An antibody Fv against Lebetimonas xanthine phosphoribosyltransferase

The binder covers a surface of Lebetimonas xanthine phosphoribosyltransferase made of a charged helix near the N-terminus, the loop that follows it, and a neighbouring stretch of loop and strand rich in aromatic residues. All structures here are generated by a model, and the effects on binding are computed from them rather than measured.

Target sequence: MKFYSYEEMKIDLEKNQIPKPDAIVAIIRGGMTLAHHLAEIFNIKDVFTINASSYDKTTKLSTPKVWNIPNLNNYQNILVVDDISDSGDTFIEVMKKLKEKYPEKIFKSISIFYKPTSKYKPDYYFHETKEWIEFFWEKY

Starting design: VH: QVQLVESGGGVVQPGRSLRLSCAASGFTFSDYIMHWVRQAPGKGLEWVAVIMRFRLLKYYADSVKGRFTISRDNSKNTLYLQMNSLRAEDTAVYYCARELNEEGSSASYFDIWGQGTMVTVSS VL: DIQMTQSPSTLSASVGDRVTITCRASQSVYNNLAWYQQKPGKAPKLLIYKATTLQSGVPLRFSGSGSGTEFTLTISSLQPDDFATYYCQQNYNSYTFGQGTKVEIK

Co-folded model of the target and the binder:
Amino acid sequence: MKFYSYEEMKIDLEKNQIPKPDAIVAIIRGGMTLAHHLAEIFNIKDVFTINASSYDKTTKLSTPKVWNIPNLNNYQNILVVDDISDSGDTFIEVMKKLKEKYPEKIFKSISIFYKPTSKYKPDYYFHETKEWIEFFWEKY
Amino acid sequence: QVQLVESGGGVVQPGRSLRLSCAASGFTFSDYIMHWVRQAPGKGLEWVAVIMRFRLLKYYADSVKGRFTISRDNSKNTLYLQMNSLRAEDTAVYYCARELNEEGSSASYFDIWGQGTMVTVSS
Amino acid sequence: DIQMTQSPSTLSASVGDRVTITCRASQSVYNNLAWYQQKPGKAPKLLIYKATTLQSGVPLRFSGSGSGTEFTLTISSLQPDDFATYYCQQNYNSYTFGQGTKVEIK
């Protein structure tokens, strides 16, 4: 297991040149921390959330459930944010639902980590990893 | 043409201070993360300090922390290294270097280096 | 800070030899690893970044491999221009260099 610290995130945010979006959509809960920091860097307030879960109670779903799709009518370039692309299932389903509802809008994705075995490679990611990651915001 | 030119090196006694400058030209200086790297005579490269570009965060090697201060003046396209409480082990050629960051990931490297300026700390 | 350990410190080789230099990080740096070549009196020159990506203009005889904590620079057929000192650098967080590997003519 590899620990991802706040100091490491500050460095990654300084190193990455990500085009400023019109709005940010955080995949809940994993995307919240990165989305908050990106909003501060871009100096934007139009930050929304979307829910996704690969489980119904203890049962693994064949397709993740997605709910609370935000109203994005006033935005064209949207950045969709999660912490890691692990299996890729969550990104695939979230991006599918967003593009189905808003076919003329541009959606880009970002995560801190991308696993090479993932079915979904984000448009932006800080690091490629094969390791299990513990994020600094998960320690309580 | 993209260029980095260091200056301000010299011979100083232990405990004294020295300020190095690195003049940048041929690129938009404020867009880049900048570094100091040193190399003692006959020895390897040692990273010294970095100054970031957006929030201007600064990080230092443990060997210089508390004694050296990196800074930049984007209006003058100049990087600085203030070296206080100099020691004999600080004797080295000091390079400034530009970090190039790949869009879309954290991948980076130092693509442009200056010619270096020599600092000798001896009694 | 993440410590970077290169081996060997010095390597004697002949033109045409296959040369391998290794670099070990004290903790994972993912693929955030660069290789530089330095000749006497000159600033270092980038060869490889992202552990395996060859910089533009670098001869194809140079290659990099590895990820996480172990990395290798390979020169498939050593040329006279390749006698130099080589450094690995992690640029994940404290930008630490290895101590260098001097490749000398045998």

Numbering runs sequentially along each chain and follows no antibody scheme. Binder residues are marked VH or VL, and unmarked residues belong to the target. Each candidate is made from the best design so far and compared with it.

The first candidate combines VH Ile33→Gln and VH Ser106→Thr. The isoleucine rests against the target's Lys15, while the serine, in CDR-H3, hydrogen bonds to Asp12, Asn16 and the backbone of Phe126. The predicted effect is strongly negative. The model cannot place this binder reliably. Threonine's extra methyl may crowd its site, or glutamine may be a poor nonpolar partner for the lysine's carbon chain.

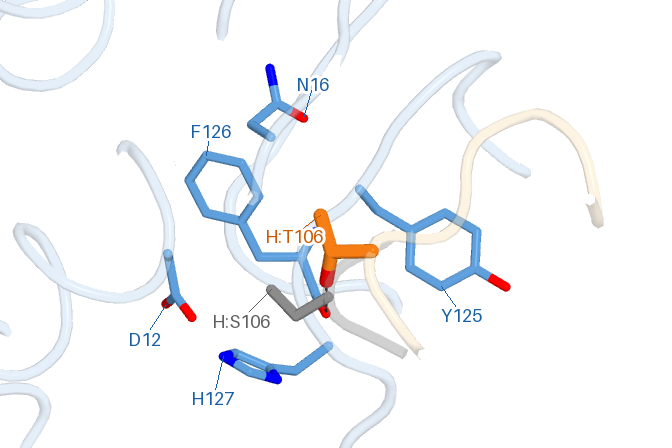
VH Ser106→Thr near Asp12, Asn16 and Phe126, with the old side chain in gray, the new one in orange and target residues in blue. In every panel, a dashed line is a polar contact in that particular model; the text counts only contacts that most of the models share.

VH Asn101→Pro alters a CDR-H3 residue that also lies against Lys15. This candidate scores far below the starting design, and its position on the target is uncertain. Proline restricts the backbone and removes an amide hydrogen, which could disturb the shape of the loop.

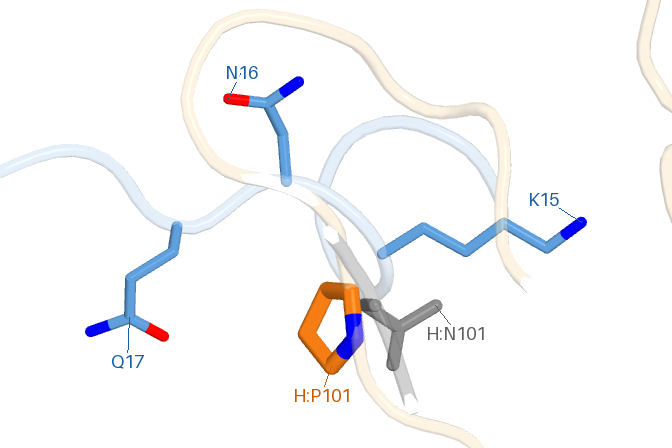
VH Asn101→Pro beside Lys15, Asn16 and Gln17.

VH Ile33→Trp and VH Asn101→Glu together replace both of these neighbours of Lys15. Predicted binding is much weaker, with no dependable model of the complex. Glutamate might seem a natural partner for lysine, but VH Glu99 already forms that salt bridge. A second acid, the bulk of tryptophan, or both may be to blame.

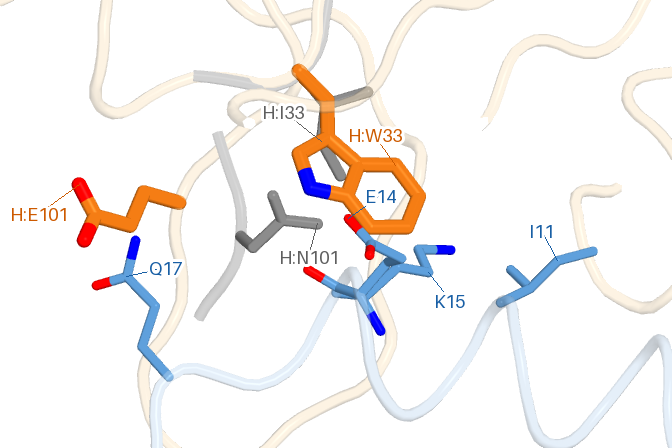
VH Ile33→Trp and VH Asn101→Glu, overlaid on the earlier pose, near Ile11, Glu14, Lys15 and Gln17.

The next candidate pairs VH Ser105→Ala with VL Tyr30→Arg. The serine only grazes Asn16, Tyr125 and Phe126, whereas the tyrosine, in CDR-L1, lies against Lys2, Phe113, His127 and Thr129. The result is a large predicted loss, and the binder finds no clear placement. Trading a ring for a positive charge next to Lys2 is a plausible cause, though neither swap is tested alone.

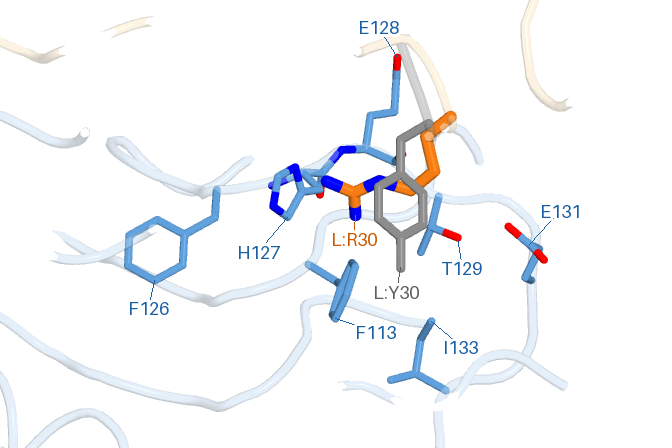
VL Tyr30→Arg, overlaid on the earlier pose, near Phe113, His127, Thr129 and Ile133.

VH Phe54→Leu, VL Asn32→Gly and VL Tyr95→Leu come together. The phenylalanine touches Glu14 and bonds to it through its backbone, the asparagine hydrogen bonds to His127, and the tyrosine brushes Ile11 and Lys15. The candidate scores far below the starting design. Its pose is too uncertain to interpret, although glycine necessarily gives up the side-chain bond to His127.

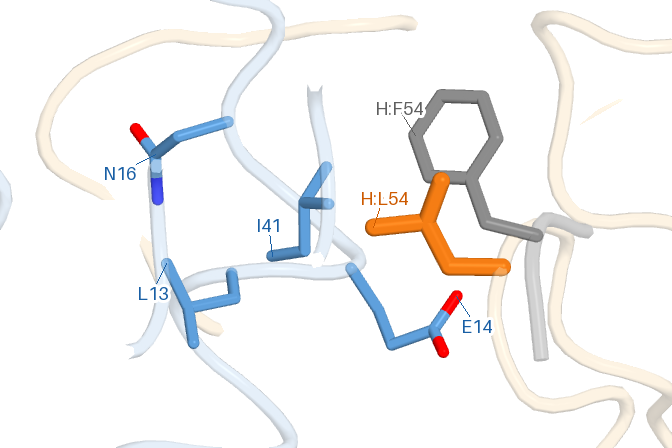
VH Phe54→Leu near Leu13, Glu14, Asn16 and Ile41.

VH Ser105→Thr adds a methyl group to the serine that skims Asn16, Tyr125 and Phe126. The predicted effect is positive. Threonine now sits against Tyr125, probably because the added carbon gives the ring some nonpolar surface to meet. The swap is carried forward.

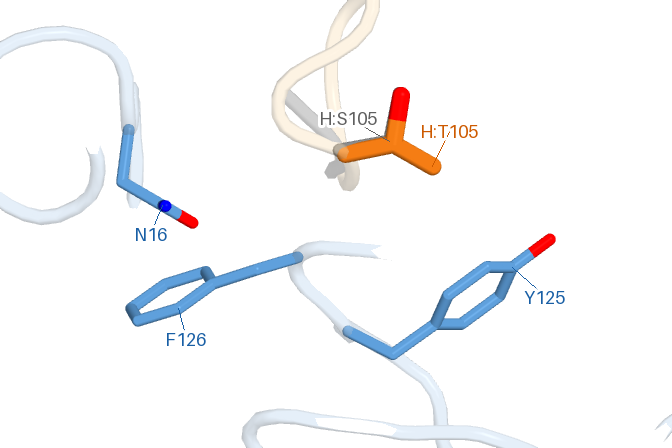
VH Ser105→Thr beside Asn16, Tyr125 and Phe126.

The following candidate makes VH Ser106→Ala, VH Ala107→Val and VL Tyr30→Phe. At this stage the serine hydrogen bonds to Asp12, touches Phe126 and pairs with its backbone. The alanine is at the fringe of Phe126, and the tyrosine contacts Lys2 and Thr129. Predicted binding is stronger, and all three swaps are kept.

VH Ala106 retains the backbone pairing and nestles among Asp12, Lys15 and Phe126, while VH Val107 stays peripheral. VL Phe30 meets Lys2, Phe113, His127, Thr129 and Ile133, and VH Ser108 settles against Lys15. Shedding hydroxyl groups may let side chains fit more closely in these partly nonpolar sites, but no one swap can take the credit.

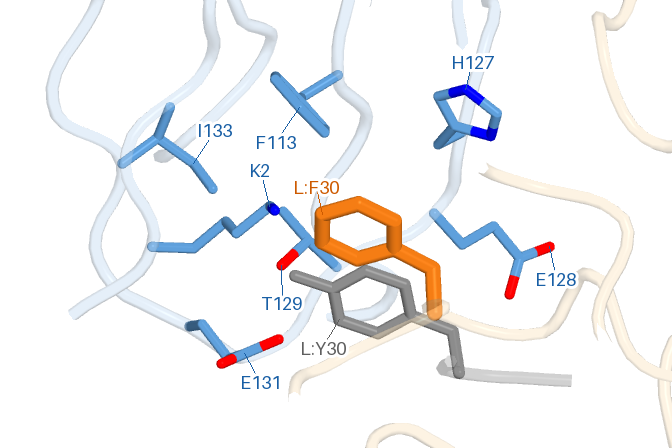
VL Tyr30→Phe among Lys2, Phe113, His127, Thr129 and Ile133.

VH Gly104→Phe, VH Thr105→Ser and VL Phe30→Leu are tried together. The glycine pairs with the backbone of Tyr125, the threonine leans on that residue, and the phenylalanine spans the patch from Lys2 to Ile133. This scores below the best design so far. VH Phe104 keeps the pairing and reaches Tyr124, and VH Ser105 still touches Tyr125, but VL Leu30 misses Thr129 and Ile133. Thinner coverage of that patch and the undoing of a favorable swap could both contribute.

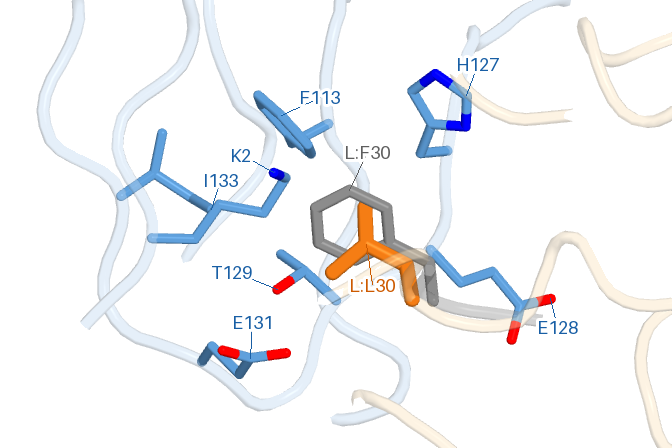
VL Phe30→Leu among Lys2, Phe113, His127, Thr129 and Ile133.

VH Val107→Met lengthens a side chain that makes only glancing contact with Phe126. Predicted binding is essentially unchanged, so valine stays. Methionine reaches Tyr125 and Glu128, but VH Ser108 loses its close contact with Lys15 and VL Phe30 trades His127 for Glu131. The gains and losses may simply cancel.

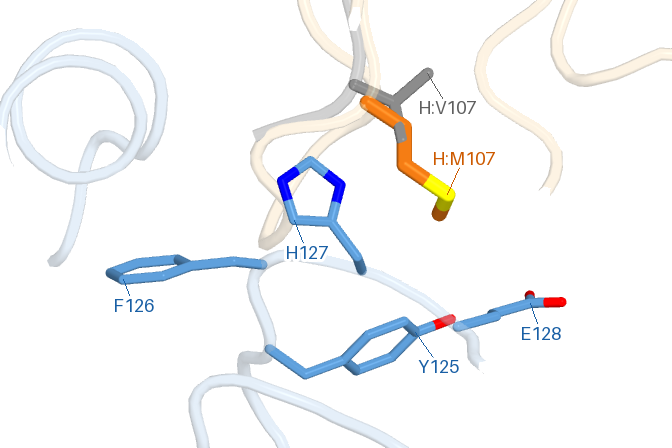
VH Val107→Met near Tyr125, Phe126, His127 and Glu128.

VH Arg53→Asp reverses the charge of a CDR-H2 residue that hydrogen bonds to the backbone of Glu14 and Lys15 and touches Gln17. A large predicted loss follows, and the model no longer settles on a pose. Arginine can donate hydrogen bonds to the carbonyls exposed at the end of a helix. Aspartate cannot, and it would probably be repelled there.

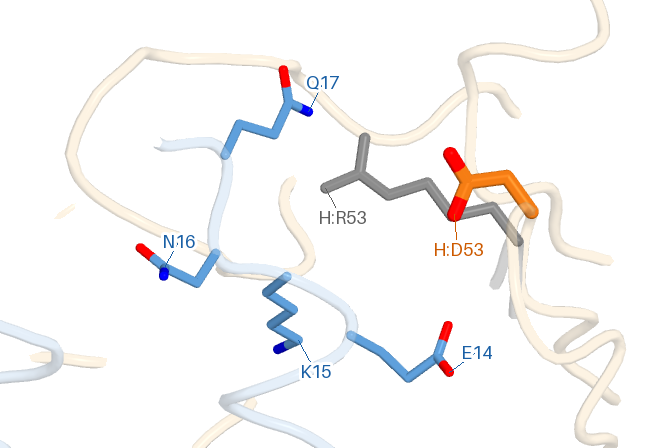
VH Arg53→Asp, overlaid on the earlier pose, near Glu14, Lys15, Asn16 and Gln17.

VH Asp31→Asn removes a charge from a CDR-H1 residue that just reaches Gln17. The candidate scores about level with the best design so far and is not kept. Asparagine makes no lasting contact, suggesting that this position lies outside the working interface.

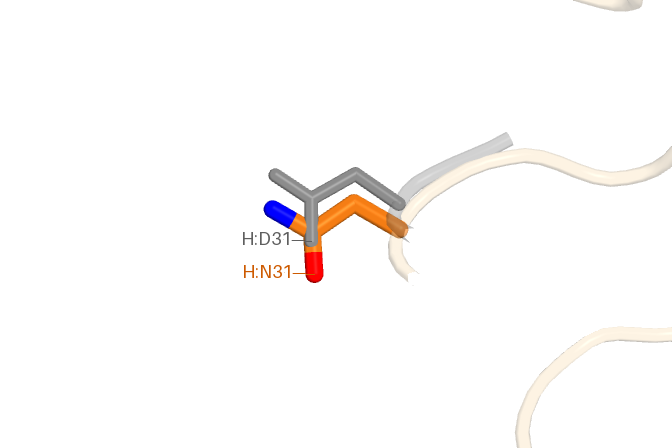
VH Asp31→Asn, with no target residue close enough to be drawn.

Another candidate joins VH Asn101→Asp, VH Thr105→Phe and VL Phe30→Ile, replacing residues that contact Lys15, Tyr125 and the Phe113 patch respectively. The predicted effect is negative. The binder shifts on the target, and neither VH Asp101 nor VL Ile30 holds a contact. VH Phe105 lies against Lys15 and Asn16, and VH Gly104 loses its backbone bond to Tyr125. The large ring may push CDR-H3 out of register, although any of the swaps could drive the shift.

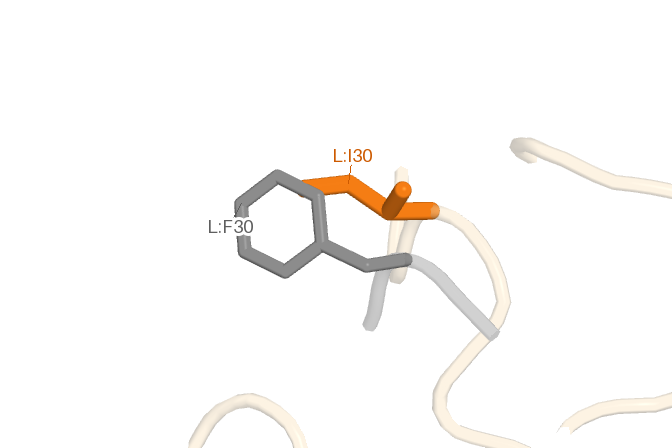
VL Phe30→Ile, with the old binder overlaid on the new pose and no target residue close enough to be drawn.

VH Ala106→Phe puts a ring where a methyl group sits among Asp12, Lys15 and Phe126. Predicted binding is much weaker. Phenylalanine touches Lys15, Asn16, Gln17, Ile18, Tyr125 and Phe126, yet the backbone pairing with Phe126 disappears. VH Arg53 also loses its bonds to Glu14, and VH Met52 leaves Ile11. The ring seems too big for the site, gaining its contacts at the expense of more valuable ones.

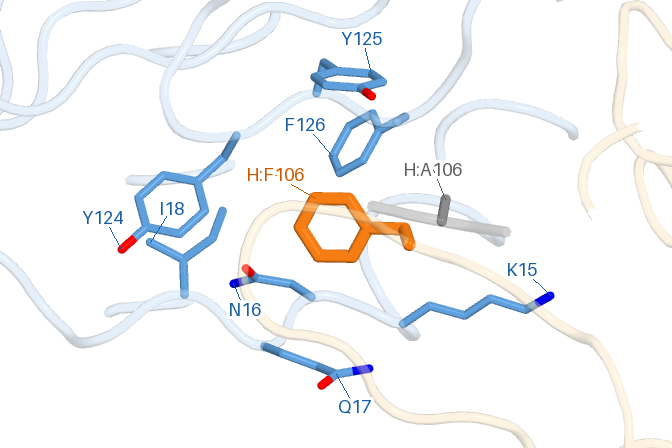
VH Ala106→Phe among Lys15, Asn16, Gln17, Ile18, Tyr125 and Phe126.

VH Tyr59→Phe takes the hydroxyl off a ring that rests on Ile11. The predicted effect is neutral, and tyrosine is retained. Phenylalanine has no consistent contact with the target, so the touch on Ile11 probably contributes little.

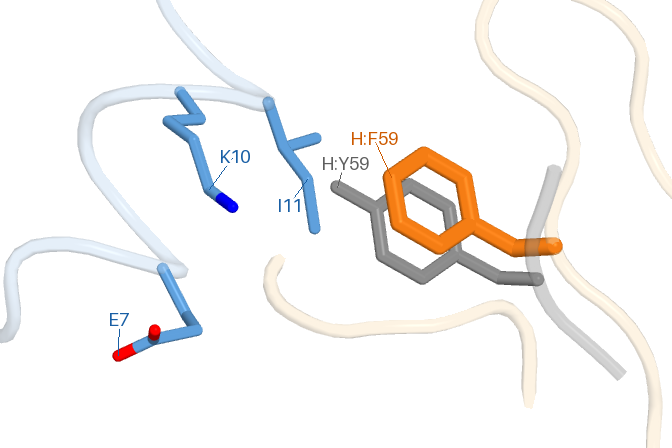
VH Tyr59→Phe near Glu7, Lys10 and Ile11.

VH Arg53→Tyr and VH Phe54→Arg are combined with VL Phe30→Ile. The arginine bonds to the backbone of Glu14 and Lys15, its neighbour touches and bonds to Glu14, and the VL ring covers the Phe113 patch. The outcome is a predicted loss. VH Tyr53 hydrogen bonds to Gln17 instead of the helix end, VH Arg54 finds no stable partner, and VL Ile30 falls short of Thr129 and Ile133. Both ends of the interface appear to loosen.

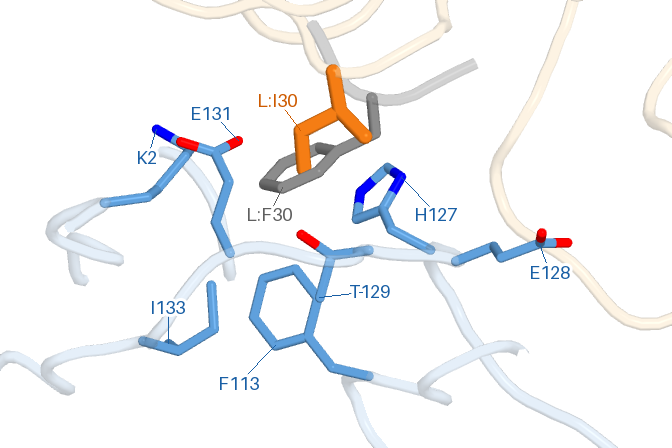
VL Phe30→Ile among Lys2, Phe113, His127, Thr129 and Ile133.

VH Arg55→Ser, VH Tyr59→Trp and VH Glu99→Tyr replace, in order, a residue whose backbone bonds to Glu14, the ring on Ile11 and the salt-bridge partner of Lys15. This candidate scores far below the best design so far and yields no trustworthy pose. Leaving Lys15 without its counter-charge is a likely cause, but the other swaps cannot be ruled out.

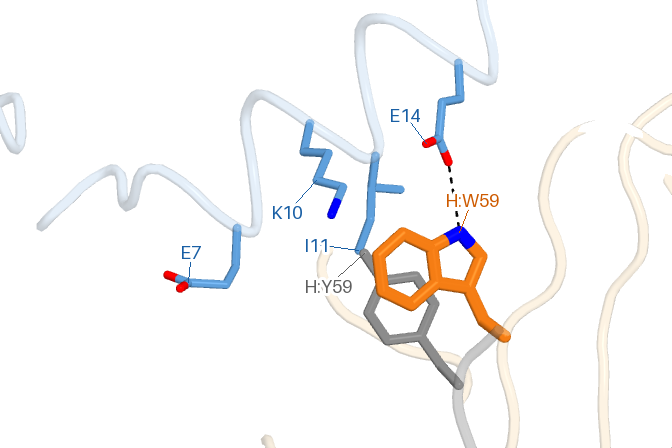
VH Tyr59→Trp near Glu7, Lys10, Ile11 and Glu14.

VH Asn101→Thr and VH Gly104→Asn change a residue lying against Lys15 and another paired with the backbone of Tyr125. They bring a predicted gain and are both kept. Threonine maintains the Lys15 contact, and asparagine preserves the pairing while reaching Tyr124, though VH Arg53 slips away from Gln17. The added contact may help, but VH Phe104 also made it in a lower-scoring candidate, so the contacts alone do not explain the gain.

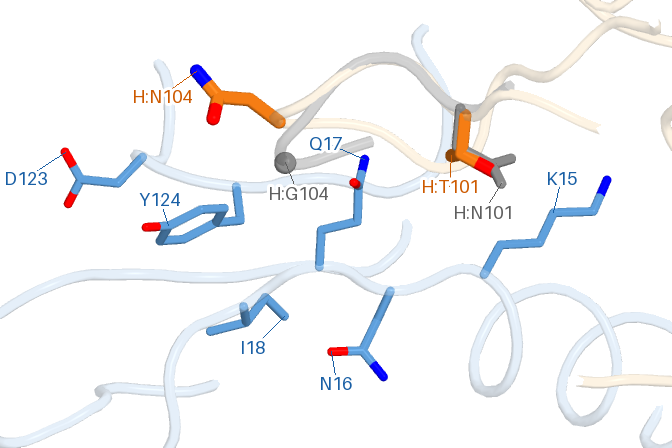
VH Gly104→Asn and VH Asn101→Thr near Lys15, Asn16, Asp123 and Tyr124.

This last candidate is the best overall. It carries VH Asn101→Thr, VH Gly104→Asn, VH Ser105→Thr, VH Ser106→Ala, VH Ala107→Val and VL Tyr30→Phe. Its predicted binding is far stronger than that of the starting design, and its interface is modelled with confidence.

Final design: VH: QVQLVESGGGVVQPGRSLRLSCAASGFTFSDYIMHWVRQAPGKGLEWVAVIMRFRLLKYYADSVKGRFTISRDNSKNTLYLQMNSLRAEDTAVYYCARELTEENTAVSYFDIWGQGTMVTVSS VL: DIQMTQSPSTLSASVGDRVTITCRASQSVFNNLAWYQQKPGKAPKLLIYKATTLQSGVPLRFSGSGSGTEFTLTISSLQPDDFATYYCQQNYNSYTFGQGTKVEIK

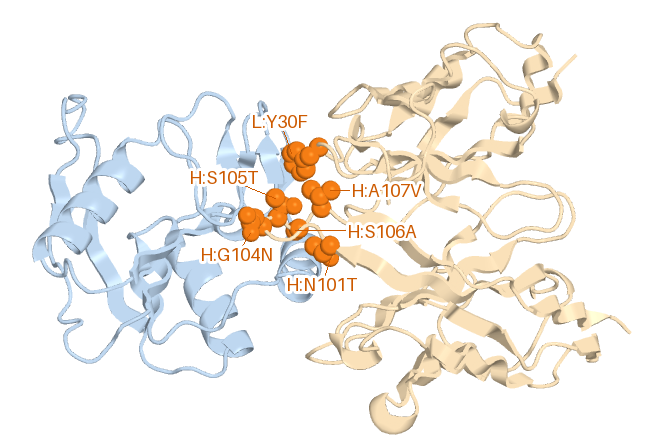
The whole final complex, with the target in pale blue, the binder in pale orange and the side chains that differ from the start as orange spheres.

The predictions favor a binder that encloses the target's Lys15, with an acid at VH Glu99, a hydrogen bond from VH Ser108, and compact, uncharged side chains at VH Ile33 and VH Thr101. They also favor a long, positively charged donor, VH Arg53, facing the backbone at the end of the helix. Along Tyr125 and Phe126, they favor a CDR-H3 that pairs backbone to backbone through VH Asn104 and VH Ala106, with a small side chain at VH 106 and threonine at VH 105. On the Phe113 patch, the best-scoring designs have a flat, nonpolar ring at VL 30, supported by nearby VL hydrogen bonds to Lys2, Glu8, His127 and Glu131.

The clearest things to avoid are proline at VH 101, aspartate at VH 53 and a bulky ring at VH 106, each a large predicted loss on its own. Extra acids beside Lys15, removal of VH Glu99, and aliphatic or charged residues at VL 30 also look unfavorable, though they appear only in combinations. The single swaps VH Asp31→Asn, VH Tyr59→Phe and VH Val107→Met make little predicted difference.